Improving a nanobody against a prophage CP4-57 regulatory protein

The target, a prophage CP4-57 regulatory protein from Methylomonas, presents a largely helical site where isoleucines, leucines and alanines lie among acidic and basic side chains. A binder has to cover the nonpolar surface while giving the nearby charges suitable partners, since a charge taken out of water and left unpaired is costly. All structures and outcomes here were computed, and none has been tested in the laboratory.

The target sequence: MAKNIIMLLRFAAASEATGRPRTSFYRAIKAGLLPPPIKIGEASAWPSNEIEIINKAFIAGKSELEIKQLVSDLVAARAHAA

The starting nanobody: QVQLQESGGGLVQAGGSLRLSCAASGNISSSSRMGWYRQAPGKEREFVAGINSVGRTTYADSVKGRFTISRDNAKNTVYLQMNSLKPEDTAVYYCAVLDLRLYDDFEIKDYWGQGTQVTVSS

Computed backbone of the complex, before any changes:
Amino acid sequence: MAKNIIMLLRFAAASEATGRPRTSFYRAIKAGLLPPPIKIGEASAWPSNEIEIINKAFIAGKSELEIKQLVSDLVAARAHAA
Amino acid sequence: QVQLQESGGGLVQAGGSLRLSCAASGNISSSSRMGWYRQAPGKEREFVAGINSVGRTTYADSVKGRFTISRDNAKNTVYLQMNSLKPEDTAVYYCAVLDLRLYDDFEIKDYWGQGTQVTVSS
Repeated sequence: MAKNIIMLLRFAAASEATGRPRTSFYRAIKAGLLPPPIKIGEASAWPSNEIEIINKAFIAGKSELEIKQLVSDLVAARAHAA
Repeated sequence: QVQLQESGGGLVQAGGSLRLSCAASGNISSSSRMGWYRQAPGKEREFVAGINSVGRTTYADSVKGRFTISRDNAKNTVYLQMNSLKPEDTAVYYCAVLDLRLYDDFEIKDYWGQGTQVTVSS
């Protein structure tokens, strides 16, 4: 099998993938613990590679400060997506 | 696979300055973050400063205004300029690299140096 495919997750899938119901999900975005969505037309989506990396950071026991730094880095990397 | 080599630690009097360096060997992605942590005797390791691949910096409140982090991407080297040192800054300082692999496999990898002692005498 080839490399992992990046999926653009709508809210329901992203909510499930992070284990955060709606209120917690949007609070996490505001707190910088999840990235803001990208837009596909009018729809919001969250890249699955970013969610997976953030999940791995939580599993590894990273502090909230470290996760906020990670999220900022992931958003910055969007400008150089290749 | 990445190896980190710290340098620049030592003994300095309060109010003095030191400059730490850390060179990374091996391949680091274009999305890496480099930083410094410290651990004083009997305490948990704490974040000091970080800098991402595009130069955005973050500092712990206890060092903001006194410490400056910078990096040279061509040399894969991170620096910590420590000014106005206090006895409370005494610790082993660890270089850390967070490597983000965004497109082939979705991985986050930590690399840590062995640490360099900084001692600030009153």

Residues are numbered sequentially along each chain, without an antibody numbering scheme. Mutations always refer to the binder, and each mutant was made from, and compared with, the best design so far.

1. R33M/N52T/D105E/F106I ranked far worse than the starting design. In the binder, R33 of CDR1 had formed a salt bridge with target D73, and N52 of CDR2 had hydrogen-bonded to the same aspartate. In CDR3, F106 had lain against target N4, I6, N49, E52 and I53, while D105 only grazed N4. The mutant could not be placed reliably, so its contacts are unknown, but losing the charged partner of D73 and a broad aromatic ring together was probably costly.

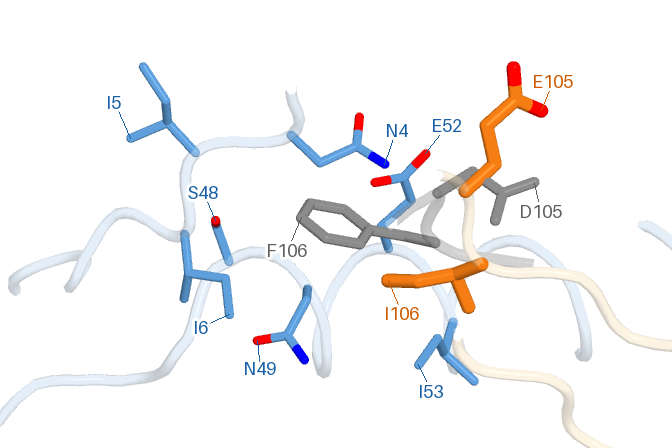
F106I and D105E near target N4, I6, N49, E52 and I53, with old side chains in gray, new ones in orange and target residues in blue. In every panel, a dashed line is a polar contact in that particular model; the discussion ignores those that don't recur across predictions.

2. For R33Y/R56M/D104Q/E107V, predicted binding was much weaker, and no credible pose emerged. The mutations removed the salt bridges from binder R33, D104 and E107 to target D73, K3 and K56, respectively, and none of the neutral replacements could restore such a pairing. Binder R56, in CDR2, had only skimmed the target.

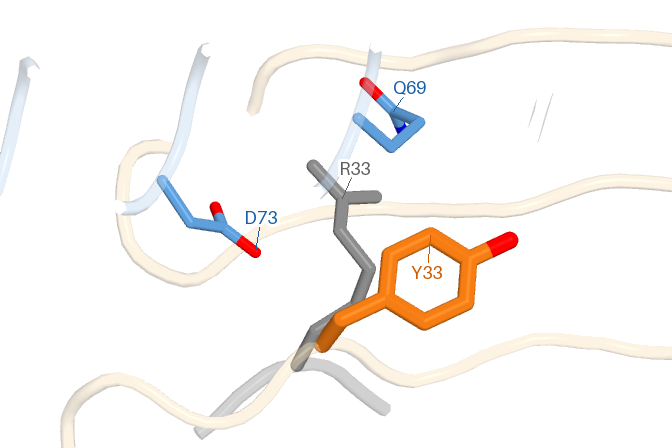
R33Y beside target Q69 and D73.

3. S30R/L100S ranked better and became the best design so far. In CDR1, the new arginine just reached target H80, where serine had made no steady contact. In CDR3, L100 had rested on target L70, whereas S100 lay against I53. Nearby, binder L102 gained packing on target N49, E50 and L74, although binder F106 lost its contact with I53. The smaller residue may have let the loop settle differently, but the two mutations were not tested separately.

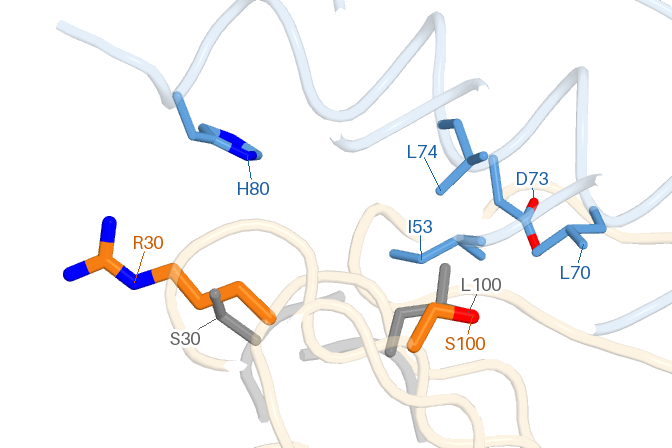
L100S and S30R with target I53, L70, D73, L74 and H80.

4. Predicted affinity increased with R56Q/I108L, and both mutations were carried forward. Binder Q56 brushed target S72 and A76, much as the arginine had brushed A76. In CDR3, L108 kept the isoleucine's packing on target K56 and A57 but lost I53. These small shifts do not explain the gain.

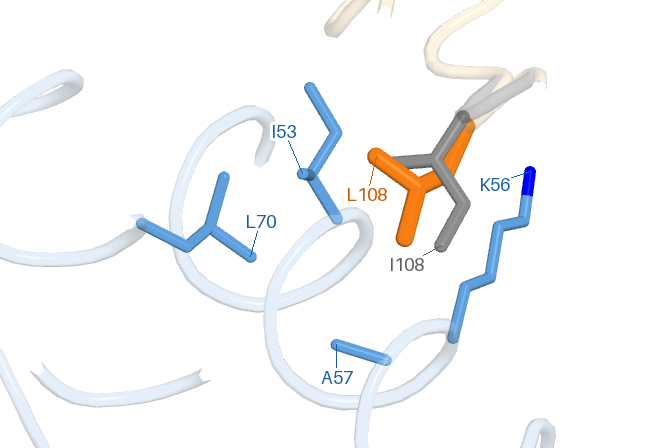
I108L among target I53, K56, A57 and L70.

5. R33L/T58N/Y103P/F106N was far inferior by the score and gave no dependable pose. Besides the salt bridge from binder R33, it gave up two CDR3 rings: Y103, which had covered target I6 and A81, and F106, which had reached target I5 and I6 among others. Binder T58 had rested on target Q69. Asparagine is a poor substitute for a nonpolar ring, and proline may have distorted the loop.

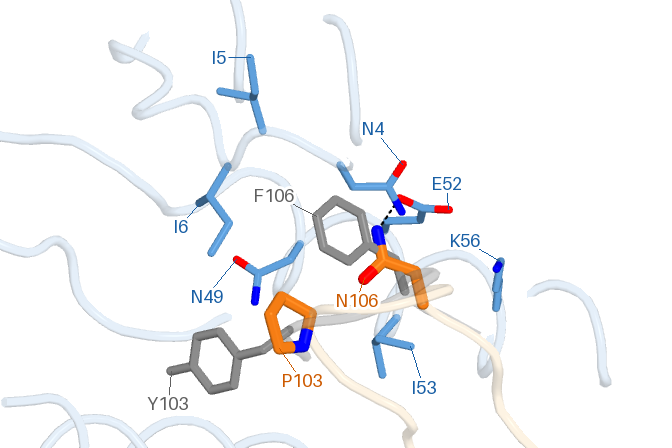
F106N and Y103P near target N4, I5, I6, N49, E52 and K56.

6. R30P/S31V/L98I/D110E ranked about the same and was not kept. Binder V31 packed on target A77, which serine had only grazed, while P30 and I98 lost the faint contacts of their predecessors. In CDR3, E110 preserved the salt bridge to target K62 but came close to the like-charged target E66. Small gains and losses may have cancelled.

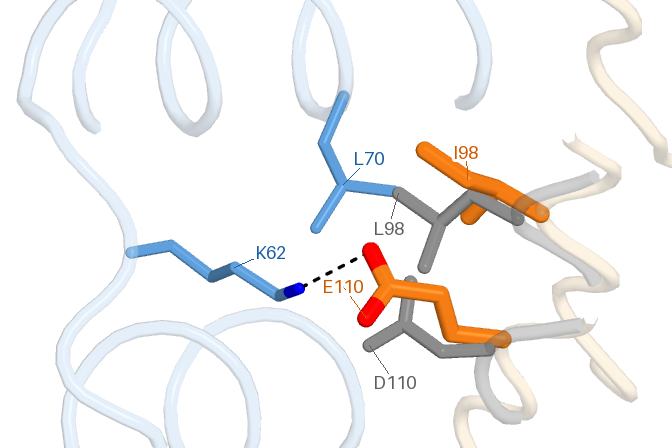
D110E and L98I beside target K62 and L70.

7. R33Q/Y103A was expected to hurt binding greatly. Binder Q33 lay against target Q69 and L70, but the salt bridge to D73 was gone, as was the hydrogen bond from binder N52. Binder A103 only grazed target K3, abandoning the tyrosine's contacts with I6 and A81. New hydrogen bonds from binder S53 to target D73 and from binder Q56 to target Q69 evidently did not compensate.

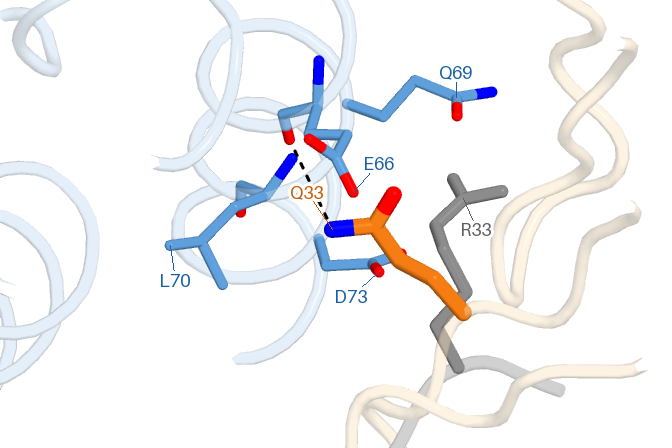
R33Q with target E66, Q69, L70 and D73.

8. Predicted affinity decreased sharply with N52S/L102W, for which no trustworthy pose was found. Binder L102 had nestled among target N49, E50, I53 and L74, with a backbone hydrogen bond to N49. Tryptophan may be too bulky for that space, and serine may be too short to replace the hydrogen bond from binder N52 to target D73.

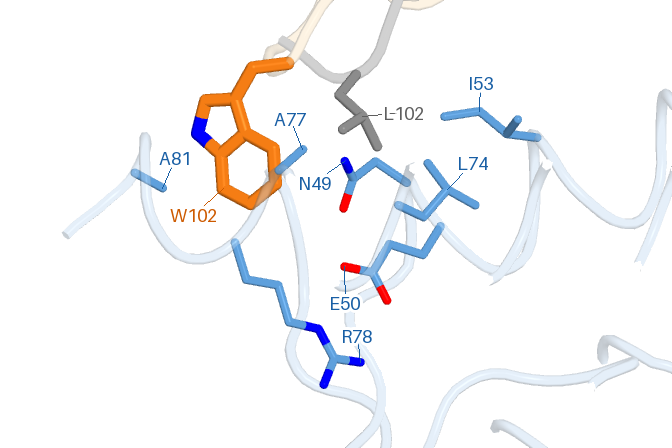
L102W among target N49, E50, I53, L74 and A77.

9. S31L/D104T/F106W/D110P ranked far worse, with its placement left uncertain. Binder S31 and D104 had been making only light contact, so the more obvious suspects were the other two mutations. Proline could not keep the salt bridge from binder D110 to target K62, and tryptophan, though aromatic, might not fit where F106 had sat.

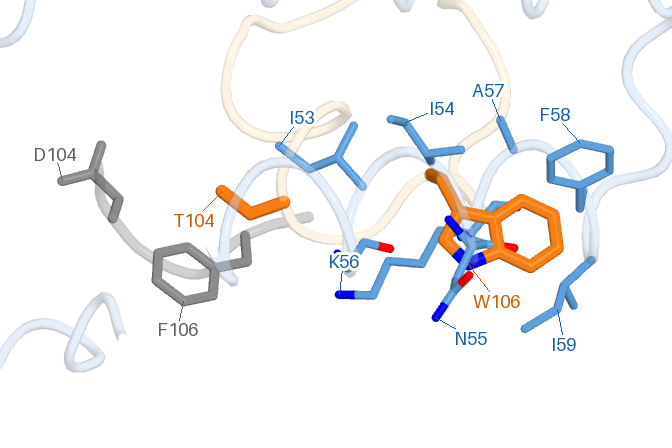
F106W and D104T laid onto the earlier design's pose, with target E52, I53, K56 and A57.

10. With R30S/R33T/N52Q/D104G, predicted binding was much weaker and no convincing complex formed. Binder R30 and D104 had been peripheral, but R33 and N52 had both held target D73. Threonine lacks arginine's charge and reach, and glutamine's extra carbon may have misplaced the amide.

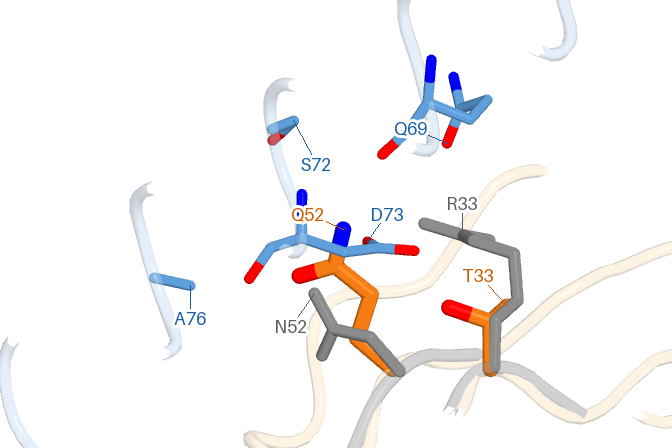
R33T and N52Q laid onto the earlier design's pose, near target Q69, S72, D73 and A76.

11. L98P/L108S proved far inferior by the score and had no reliable pose. Binder L108 had packed on target K56 and A57, which a small polar serine would cover poorly. Binder L98 had only skimmed target K62 and L70, but a proline at the base of CDR3 could have disturbed the whole loop.

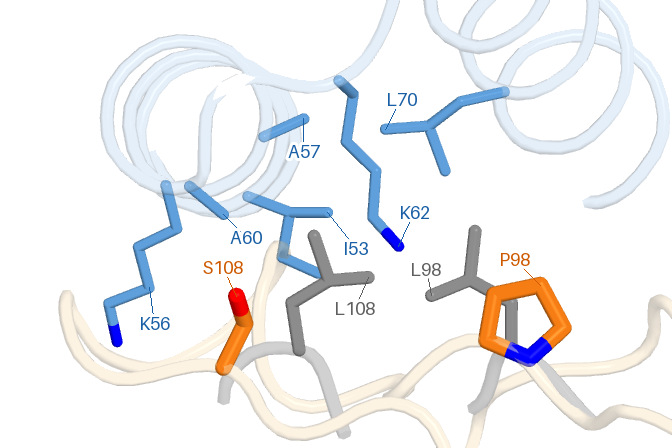
L108S and L98P laid onto the earlier design's pose, with target I53, K56, A57, K62 and L70.

12. A large decrease in predicted affinity followed R30N/S31R/R33Y/F106L, and the pose could not be resolved. Binder R30 and S31 had only brushed the target's C-terminal end. The mutant lost both the R33 salt bridge to target D73 and the F106 ring, and a new arginine at binder position 31 was apparently no remedy.

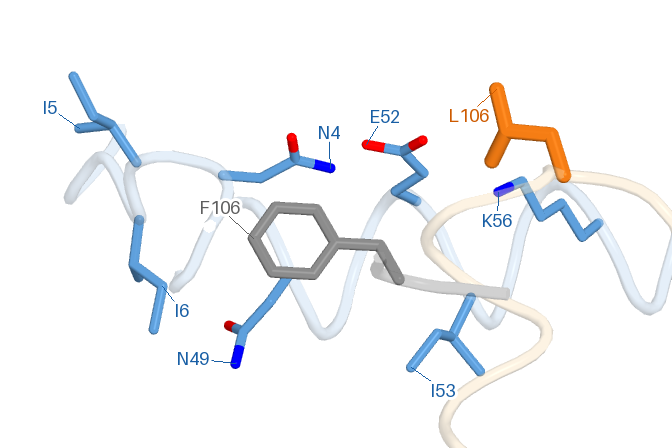
F106L laid onto the earlier design's pose, near target N4, I5, I6, N49 and E52.

13. R33T/E107Q ranked far worse. Binder T33 only grazed target Q69 and D73, and binder Q107 only grazed target K56, so both salt bridges were lost. CDR2 also shifted its contacts: N52 released target D73, S53 hydrogen-bonded to it instead, and Q56 bonded to target Q69 and S72. As in mutant 7, neutral hydrogen bonds seemed a poor exchange for paired charges.

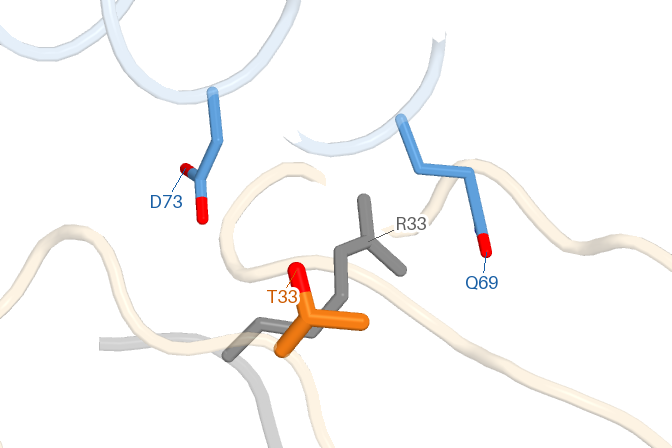
R33T beside target Q69 and D73.

14. N52H/D104E/F106L/E107R was expected to hurt considerably. Binder H52 still touched target D73 but made no hydrogen bond. Binder L106 kept the backbone hydrogen bond to target K56 and the packing on N49 and E52, yet no longer covered N4, I5 or I6. Binder R107 put a positive charge near target K56 in place of a salt bridge. A new backbone hydrogen bond from binder E104 to target N4 did not appear to offset these losses.

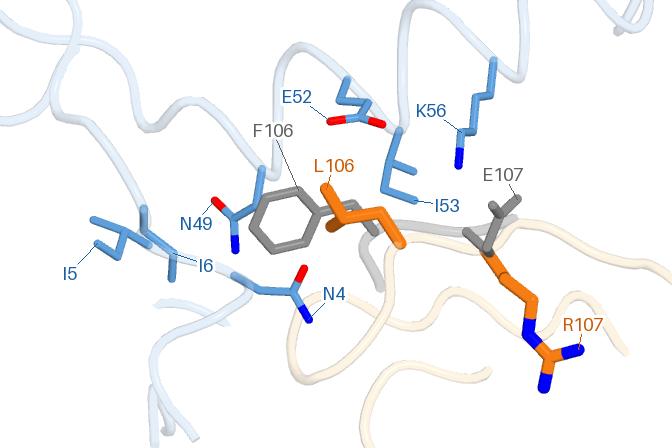
F106L and E107R with target N4, I5, I6, N49, E52 and K56.

15. S31V/S53F/D105S/L108I was superior by the score and became the best design so far. In CDR2, where serine had made no steady contact, F53 spread over target A76, A77 and H80, and binder V31 also packed on A77. Binder S105 lost the aspartate's backbone hydrogen bond to target N4, while the restored I108 lay on target I53 and A57. Binder Y103 left target I6 and hydrogen-bonded to the backbone of A77. Alanines leave a helix face open to a large ring, so F53 is a plausible source of the gain, though it was never tested alone.

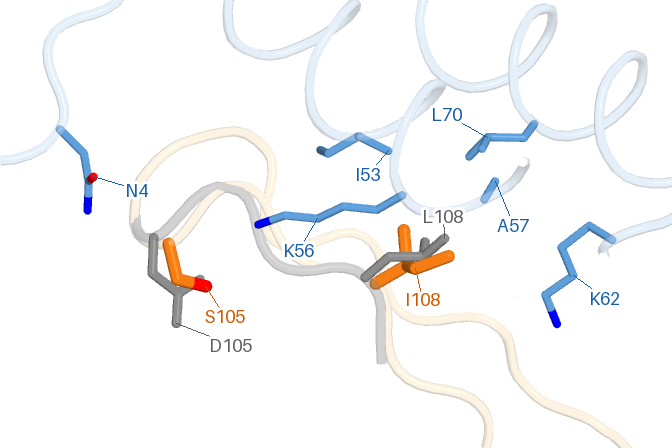
L108I and D105S with target N4, I53, K56, A57 and K62.

16. Predicted binding became much weaker with R30V/F53L/Q56N/L102N, which yielded no credible pose. Binder R30 and Q56 had made only glancing contacts. Leucine would probably cover less of target A76, A77 and H80 than F53 had, and asparagine at binder position 102 would put a polar amide against target I53 and L74.

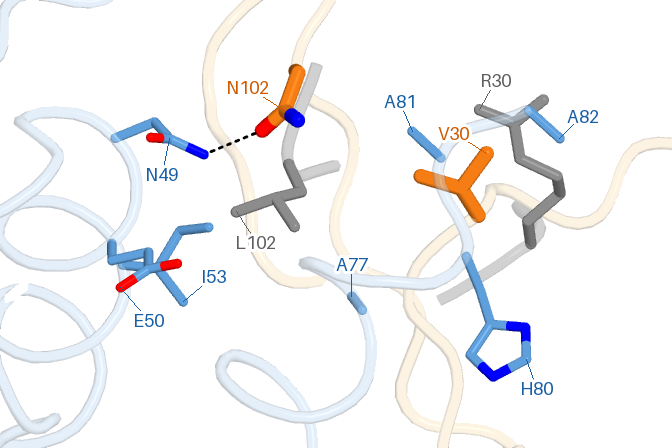
L102N and R30V near target N49, E50, I53, H80 and A82.

The best design overall was mutant 15, carrying S30R/S31V/S53F/R56Q/L100S/D105S relative to the start. It ranked far better than the starting design, and its interface was predicted with moderate confidence.

The final sequence: QVQLQESGGGLVQAGGSLRLSCAASGNISRVSRMGWYRQAPGKEREFVAGINFVGQTTYADSVKGRFTISRDNAKNTVYLQMNSLKPEDTAVYYCAVLDSRLYDSFEIKDYWGQGTQVTVSS

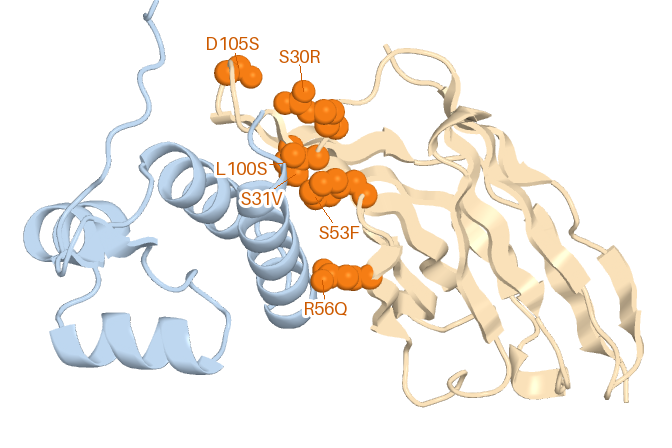
The whole final complex, with the target in pale blue, the binder in pale orange and side chains that differ from the start as orange spheres.

The predictions favor a binder that meets target D73 with arginine at position 33 and asparagine at 52. They favor leucine at 102 against target I53 and L74, phenylalanine at 106 against target I6, N49 and E52, and isoleucine or leucine at 108 over target A57. Around target A76, A77, H80 and A81, they favor coverage by binder V31, F53 and Y103. Binder D110 pairs with target K62, and framework Y37 and F47 meet target E66 and L65. Binder D104 and E107 also look worth keeping, although their starting salt bridges were not evident in the final model.

The changes to avoid are removing the partners of target D73, resizing binder L102 or F106, making the nonpolar contacts polar, and putting proline into CDR3. Every mutant with such a change ranked far worse, but each carried more than one mutation, so the blame on any single position remains an inference.